# Side-chain changes in a minibinder for LSm5

The target is U6 snRNA-associated Sm-like protein LSm5, a subunit of the ring-shaped LSm complexes that bind RNA in eukaryotes. Its site consists of an exposed β-strand edge, a largely hydrophobic patch of sheet beside it, and the surrounding loops.

Target sequence: MATSTTDTNPSQLLPLELVDKCIGSRIHIVMKSDKEIVGTLLGFDDFVNMVLEDVVEFELTAEGRRVTKLDQILLNGNNITMLIPGSEGPEV

Starting binder, 84 residues: PSLEEEAERILDRLLQRGLEATDNGIIKINGLSYERDLTEEEAVAVMRVLLRRNAGLWGPVSESFIRLFARLILESIRRWRRRR

Modelled complex:
Amino acid sequence: MATSTTDTNPSQLLPLELVDKCIGSRIHIVMKSDKEIVGTLLGFDDFVNMVLEDVVEFELTAEGRRVTKLDQILLNGNNITMLIPGSEGPEV
Amino acid sequence: PSLEEEAERILDRLLQRGLEATDNGIIKINGLSYERDLTEEEAVAVMRVLLRRNAGLWGPVSESFIRLFARLILESIRRWRRRR
Repeated sequence: MATSTTDTNPSQLLPLELVDKCIGSRIHIVMKSDKEIVGTLLGFDDFVNMVLEDVVEFELTAEGRRVTKLDQILLNGNNITMLIPGSEGPEV
Repeated sequence: PSLEEEAERILDRLLQRGLEATDNGIIKINGLSYERDLTEEEAVAVMRVLLRRNAGLWGPVSESFIRLFARLILESIRRWRRRR
């Protein structure tokens, strides 16, 4: 049972146990910038850094949504605002 | 020249050839190329130099993740070199 009883961390929206279940699956990450990342989660570490592969980056610009494909990325945990398991990224 | 000095030169080249590092803690690989294969030690050293250059802006990265991403760099270079 992943009930938080010792830590009031309002910026943390997803328990790490749930993130572990996403390894090997697509995950949607919302960054502090106007960027969203969808990719296959290869792993995360104790600092909540994440490595993804087969990545699609969505960036909202004044001219519309830009889509960029990347082979792999490493995301430093300091810049992640929200994690959404599954396919809830921006619909295209 | 030390391994660190060589790694700095390698990193500068890779940043022009498919590796990107942003101020807000994203390291990107897309079509990475280099004129020779790297050893694992060289790739790890490259990662350590990159992280040190950004230590004031980024949070820490575990040793296992440094090695994981170093291997991704090696694999990307090997794939590009097989295309030639």

The binder lays its second strand, G25 to I29, along target residues D71 to N76, pairing backbone with backbone. Its third helix covers the sheet around target V51, and the loop before that helix reaches target D45, F47 and N49.

All structures and binding outcomes here are computed predictions, not measurements. Each mutant is made from and compared with the template, meaning the best design so far.

Mutant 1. K28N in the binder's strand and W58S in its loop together bring computed binding down. K28 forms a salt bridge with target E57 and lies against target L70 and I73, although it is also near the like charge of target K35. The shorter, neutral asparagine keeps only I73, and two neighboring backbone hydrogen bonds to target D71 disappear. Position 58 only grazes the target before and after, so K28N is the likelier cause, but it is not tested alone.

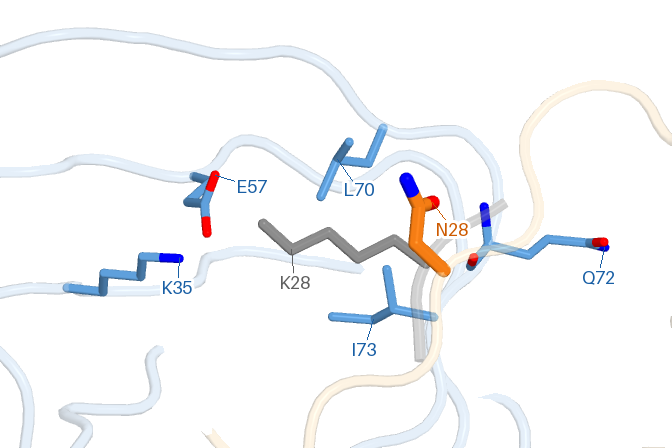
K28N near target K35, E57, L70 and I73, with the old side chain in gray, the new one in orange and target residues in blue. Only one of the repeated predictions is pictured each time, with dashes for its possible hydrogen bonds; the text goes by what most predictions agree on, which may be fewer bonds.

Mutant 2. With F69R, in the binder's third helix, computed binding goes down sharply. Phenylalanine rests on target V51, I73 and L74, while arginine retains only L74. Placing a charge among these hydrophobic side chains probably costs both packing and favorable contact with water.

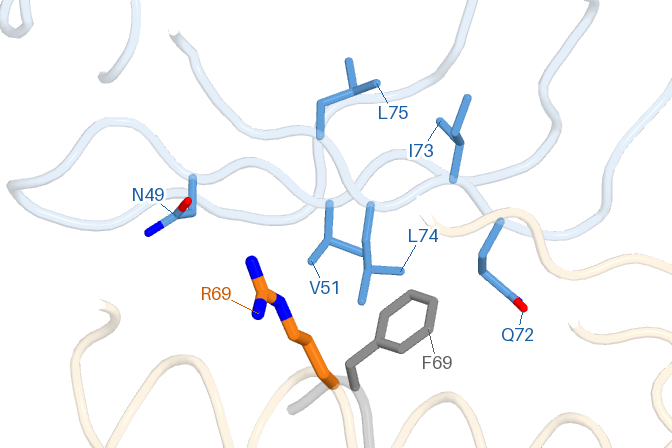
F69R with the target residues around it, including V51, I73 and L74.

Mutant 3. Pairing I27V in the strand with V61A in the loop leaves computed binding about the same, and the template stays. Like isoleucine, valine is hydrophobic, β-branched and well suited to a strand. It preserves both the backbone hydrogen bond and the packing with target L74. Binder position 61 only brushes the target, so trimming it probably removes little.

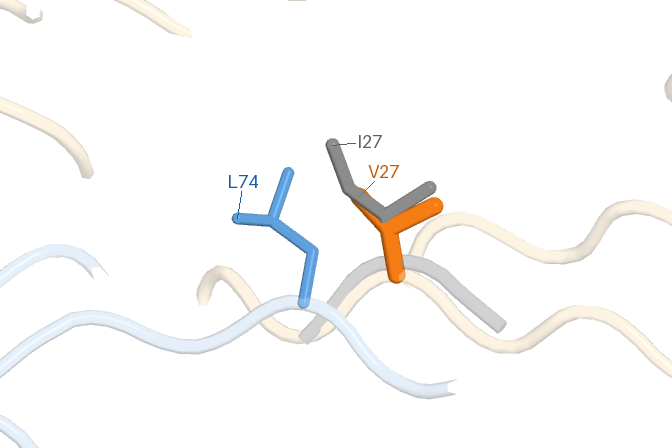
I27V beside target L74.

Mutant 4. At the same strand position, I27S sends computed binding far down. Serine still touches target L74 and keeps the backbone bond, so these contacts alone do not explain the size of the drop. A reasonable inference is that a small polar side chain covers the leucine poorly and supports the strand less well than isoleucine or valine.

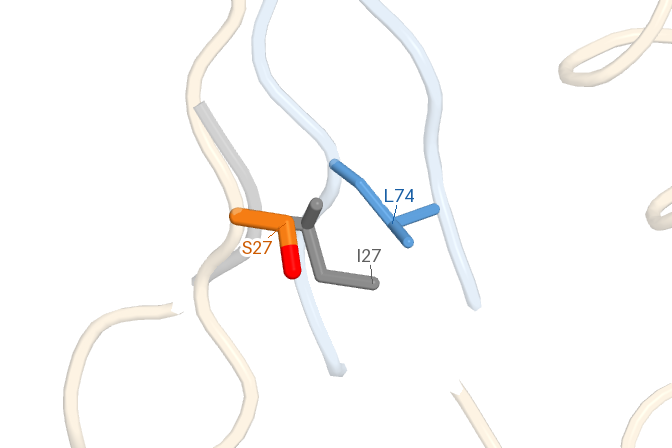
I27S beside target L74.

Mutant 5. The strand mutation I26W comes with the loop mutation G59S, and computed binding holds about level. Tryptophan keeps isoleucine's contacts with target M31 and L75 and adds K35, I37 and I73. Meanwhile, binder positions 25 and 59 lose their backbone bonds to target N76, and binder L57 gains one. The gains and losses may cancel, and neither mutation is carried forward.

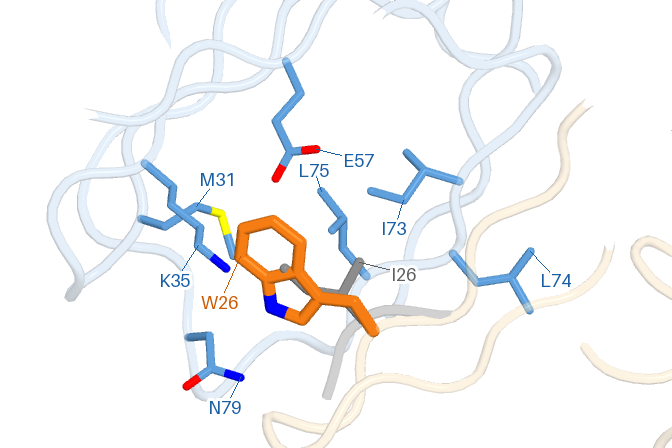
I26W among target residues including M31, K35, I73 and L75.

Mutant 6. Computed binding goes up with N24H, in the loop leading into the binder's strand. Histidine keeps the backbone bond to target N79 and adds contact with target S33. Elsewhere, binder W58 settles against target L74 and L75, and the backbone bond to target N76 passes from binder G59 to L57. Both the added contact and these shifts may contribute. This mutant becomes the template.

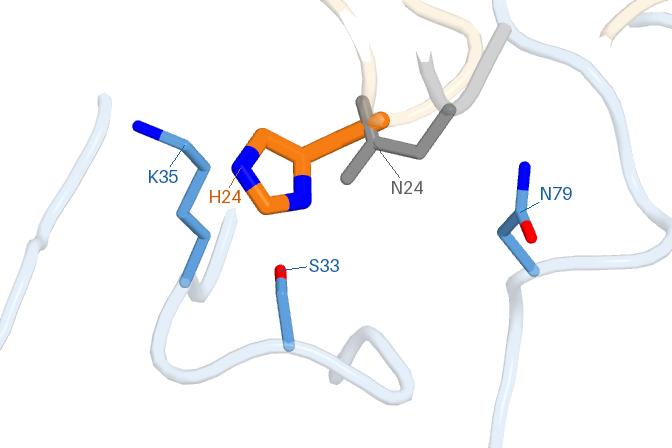
N24H near target S33, K35 and N79.

Mutant 7. Adding a hydroxyl through F65Y, in the third helix, makes little difference to computed binding. Tyrosine gains a hydrogen bond to the backbone of target F44 and still covers target G43, F44, D45 and V51, but gives up N49, M50 and L74. The trade appears even, and the template keeps phenylalanine.

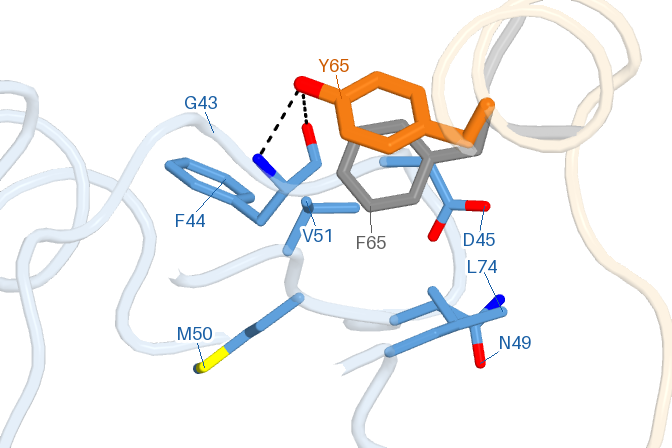
F65Y over target G43, F44, D45, V51 and their neighbors.

Mutant 8. When I29N in the strand is combined with V61L in the loop, computed binding goes down. Asparagine keeps the backbone pairing with target D71 and Q72 and adds a hydrogen bond to Q72. Leucine reaches target N49, but binder P60 loses its hold on target F47 and N49, and binder S62 loses its backbone bond to target D45. A displaced loop could be responsible, as could asparagine's weaker preference for strands.

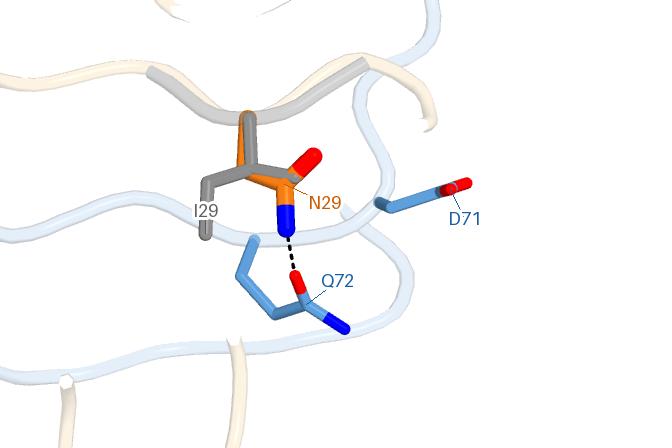
I29N alongside target D71 and Q72.

Mutant 9. I27V returns, now with L68S in the third helix, and computed binding falls. Valine again preserves the contacts with target L74. Serine loses leucine's packing against target V51 and finds no lasting partner. Because I27V is tolerated in mutant 3, on an earlier template, the missing leucine is the more likely cause.

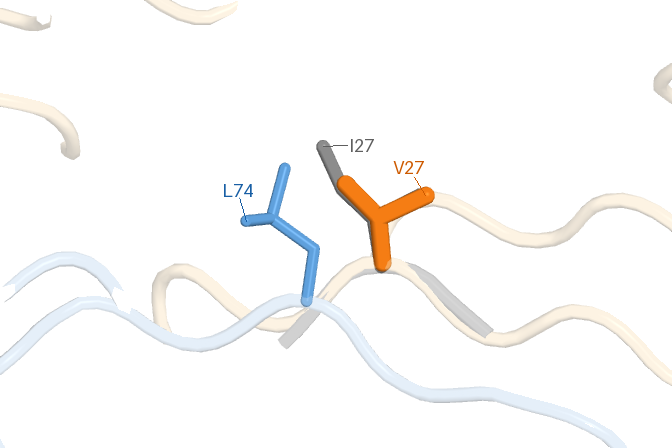
The I27V mutation of this pair, next to target L74.

Mutant 10. Computed binding is essentially unchanged by H24T, so the template retains histidine. Threonine maintains the loop's backbone bond to target N79 but loses the contact with target S33. That suggests touching S33 is not the whole explanation for mutant 6.

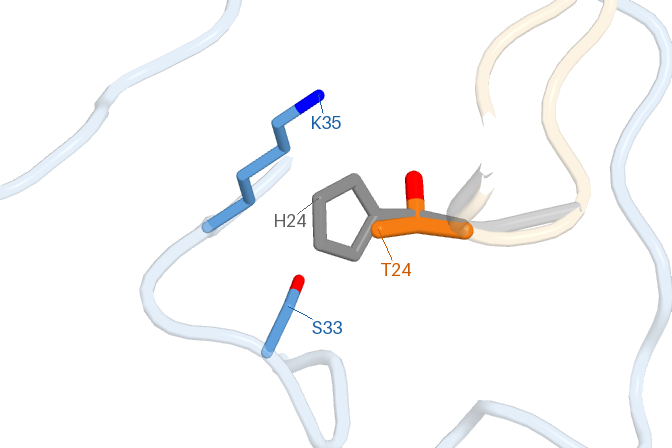
H24T near target S33 and K35.

Mutant 11. Shortening the last strand residue with I29V leaves computed binding roughly where it is, and the mutation is not kept. Valine still pairs with the backbone of target D71 and Q72 and leans against Q72. Isoleucine's extra carbon seems dispensable here.

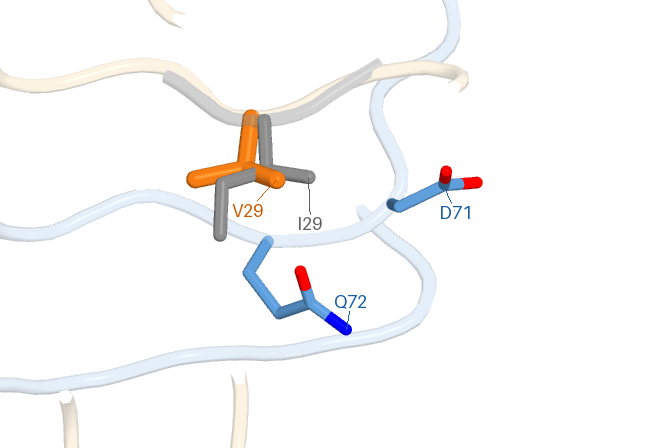
I29V alongside target D71 and Q72.

Mutant 12. Two aromatic swaps, W58F in the loop and F69Y in the third helix, take computed binding down. The smaller ring at 58 keeps target L74 and N76 but loses L75, and binder L57 loses its backbone bond to N76. Tyrosine at 69 retains target V51, I73 and L74, although it brings a polar hydroxyl to that greasy patch. Either change could account for the decline.

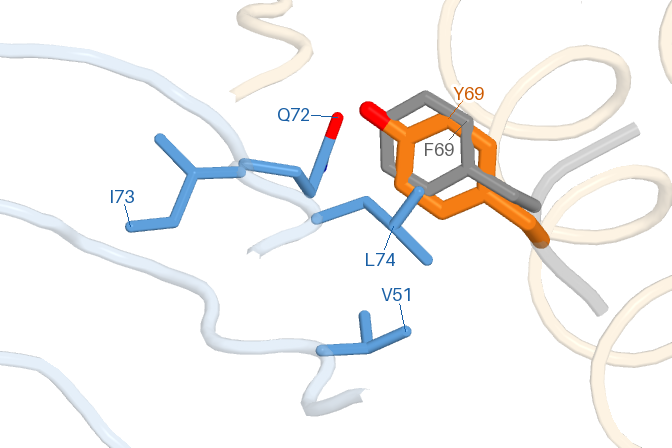
F69Y with target V51, Q72, I73 and L74.

Mutant 13. H24D in the loop, together with L57I in the binder's second helix, moves computed binding up. Aspartate keeps the backbone bond to target N79, adds a hydrogen bond to target S33 and forms a salt bridge with target K35. Binder position 57 makes the same backbone bond to target N76 as before. The new polar contacts point to aspartate, though the pair does not isolate its effect. Both mutations enter the template.

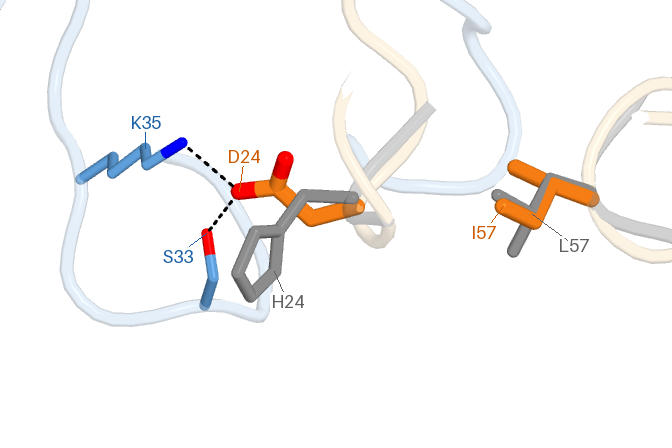
H24D and L57I, with target S33 and K35 shown.

Mutant 14. After L74R in the binder's third helix, computed binding stays about the same. Neither side chain makes a sustained contact with the target, which probably explains why arginine is tolerated here and not at binder position 69. The template keeps leucine.

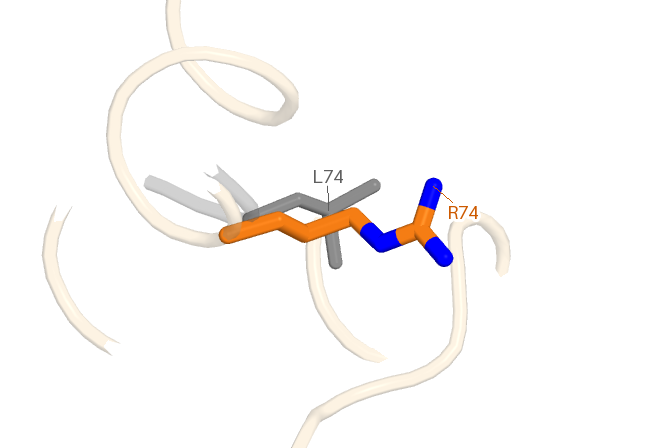
The binder mutation L74R, with no target residue close enough to be drawn.

Mutant 15. F65I replaces a ring in the third helix with a branched side chain, and computed binding goes up. Isoleucine holds on to target F44, D45 and V51 while giving up G43, N49, M50 and L74. Around it, binder V61 now meets target N49, binder L68 reaches target L42, and binder F69 adds target Q72. The smaller residue may let the helix and loop seat more closely. F65I joins the template.

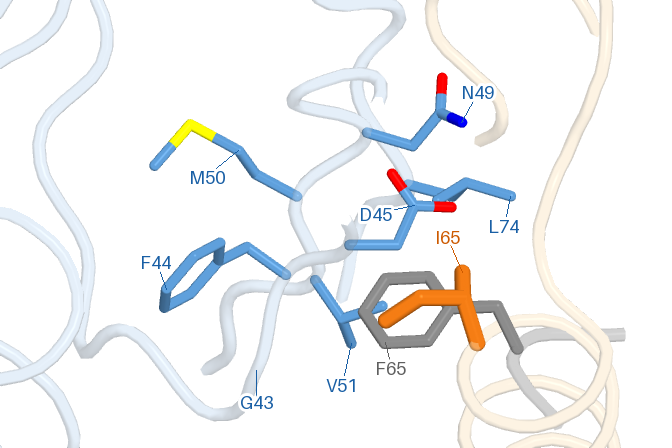
F65I over target residues including F44, D45, N49 and V51.

Mutant 16. With G25K at the start of the binder's strand, computed binding goes down. Lysine keeps the backbone pairing with target N76 and adds packing against it. However, binder I57 loses its bond to N76, and binder D24 no longer packs against target S33. A long side chain may crowd this junction, and glycine stays.

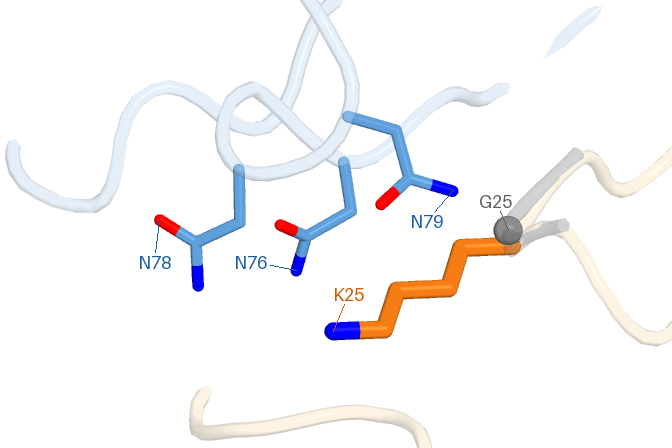
G25K near target N76, N78 and N79.

The best design is mutant 15, whose computed binding is far above that of the start. It carries N24D (reached by way of histidine), L57I and F65I.

Final sequence: PSLEEEAERILDRLLQRGLEATDDGIIKINGLSYERDLTEEEAVAVMRVLLRRNAGIWGPVSESIIRLFARLILESIRRWRRRR

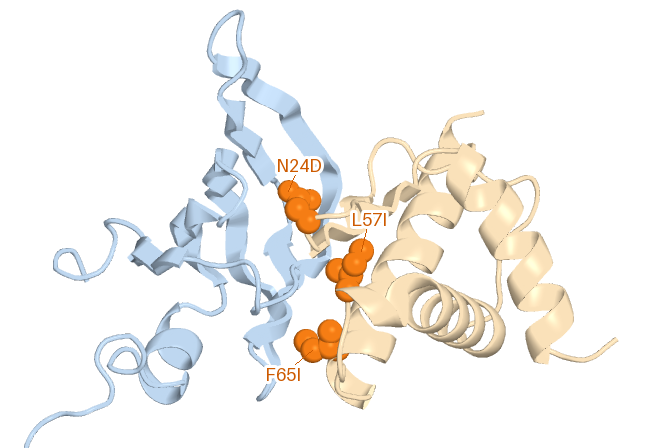
The final complex, with the target in pale blue, the binder in pale orange and the side chains that differ from the start as orange spheres.

For LSm5, the predictions favor a binder strand paired with the target edge from D71 to N76. Along that strand, they favor glycine over lysine at 25, a hydrophobic residue at 26, and isoleucine or valine at 27 and 29. The best design also meets the target's charges with opposite ones: binder K28 faces target E57, and binder D24 engages target K35 and S33.

On the neighboring sheet, they favor hydrophobic helix residues around target V51: isoleucine over either tested aromatic at binder position 65, leucine at 68 and phenylalanine at 69. In the preceding loop, the best design has W58 covering target L74 to N76, with P60 and S62 hydrogen bonding to target N49 and D45, respectively.

The clearest things to avoid are arginine at binder position 69 and serine at 27, which bring the largest drops in computed binding. Shortening binder K28, W58 or L68, placing asparagine at 29 or tyrosine at 69, and enlarging V61 also deserve caution, although that evidence comes only from paired mutations.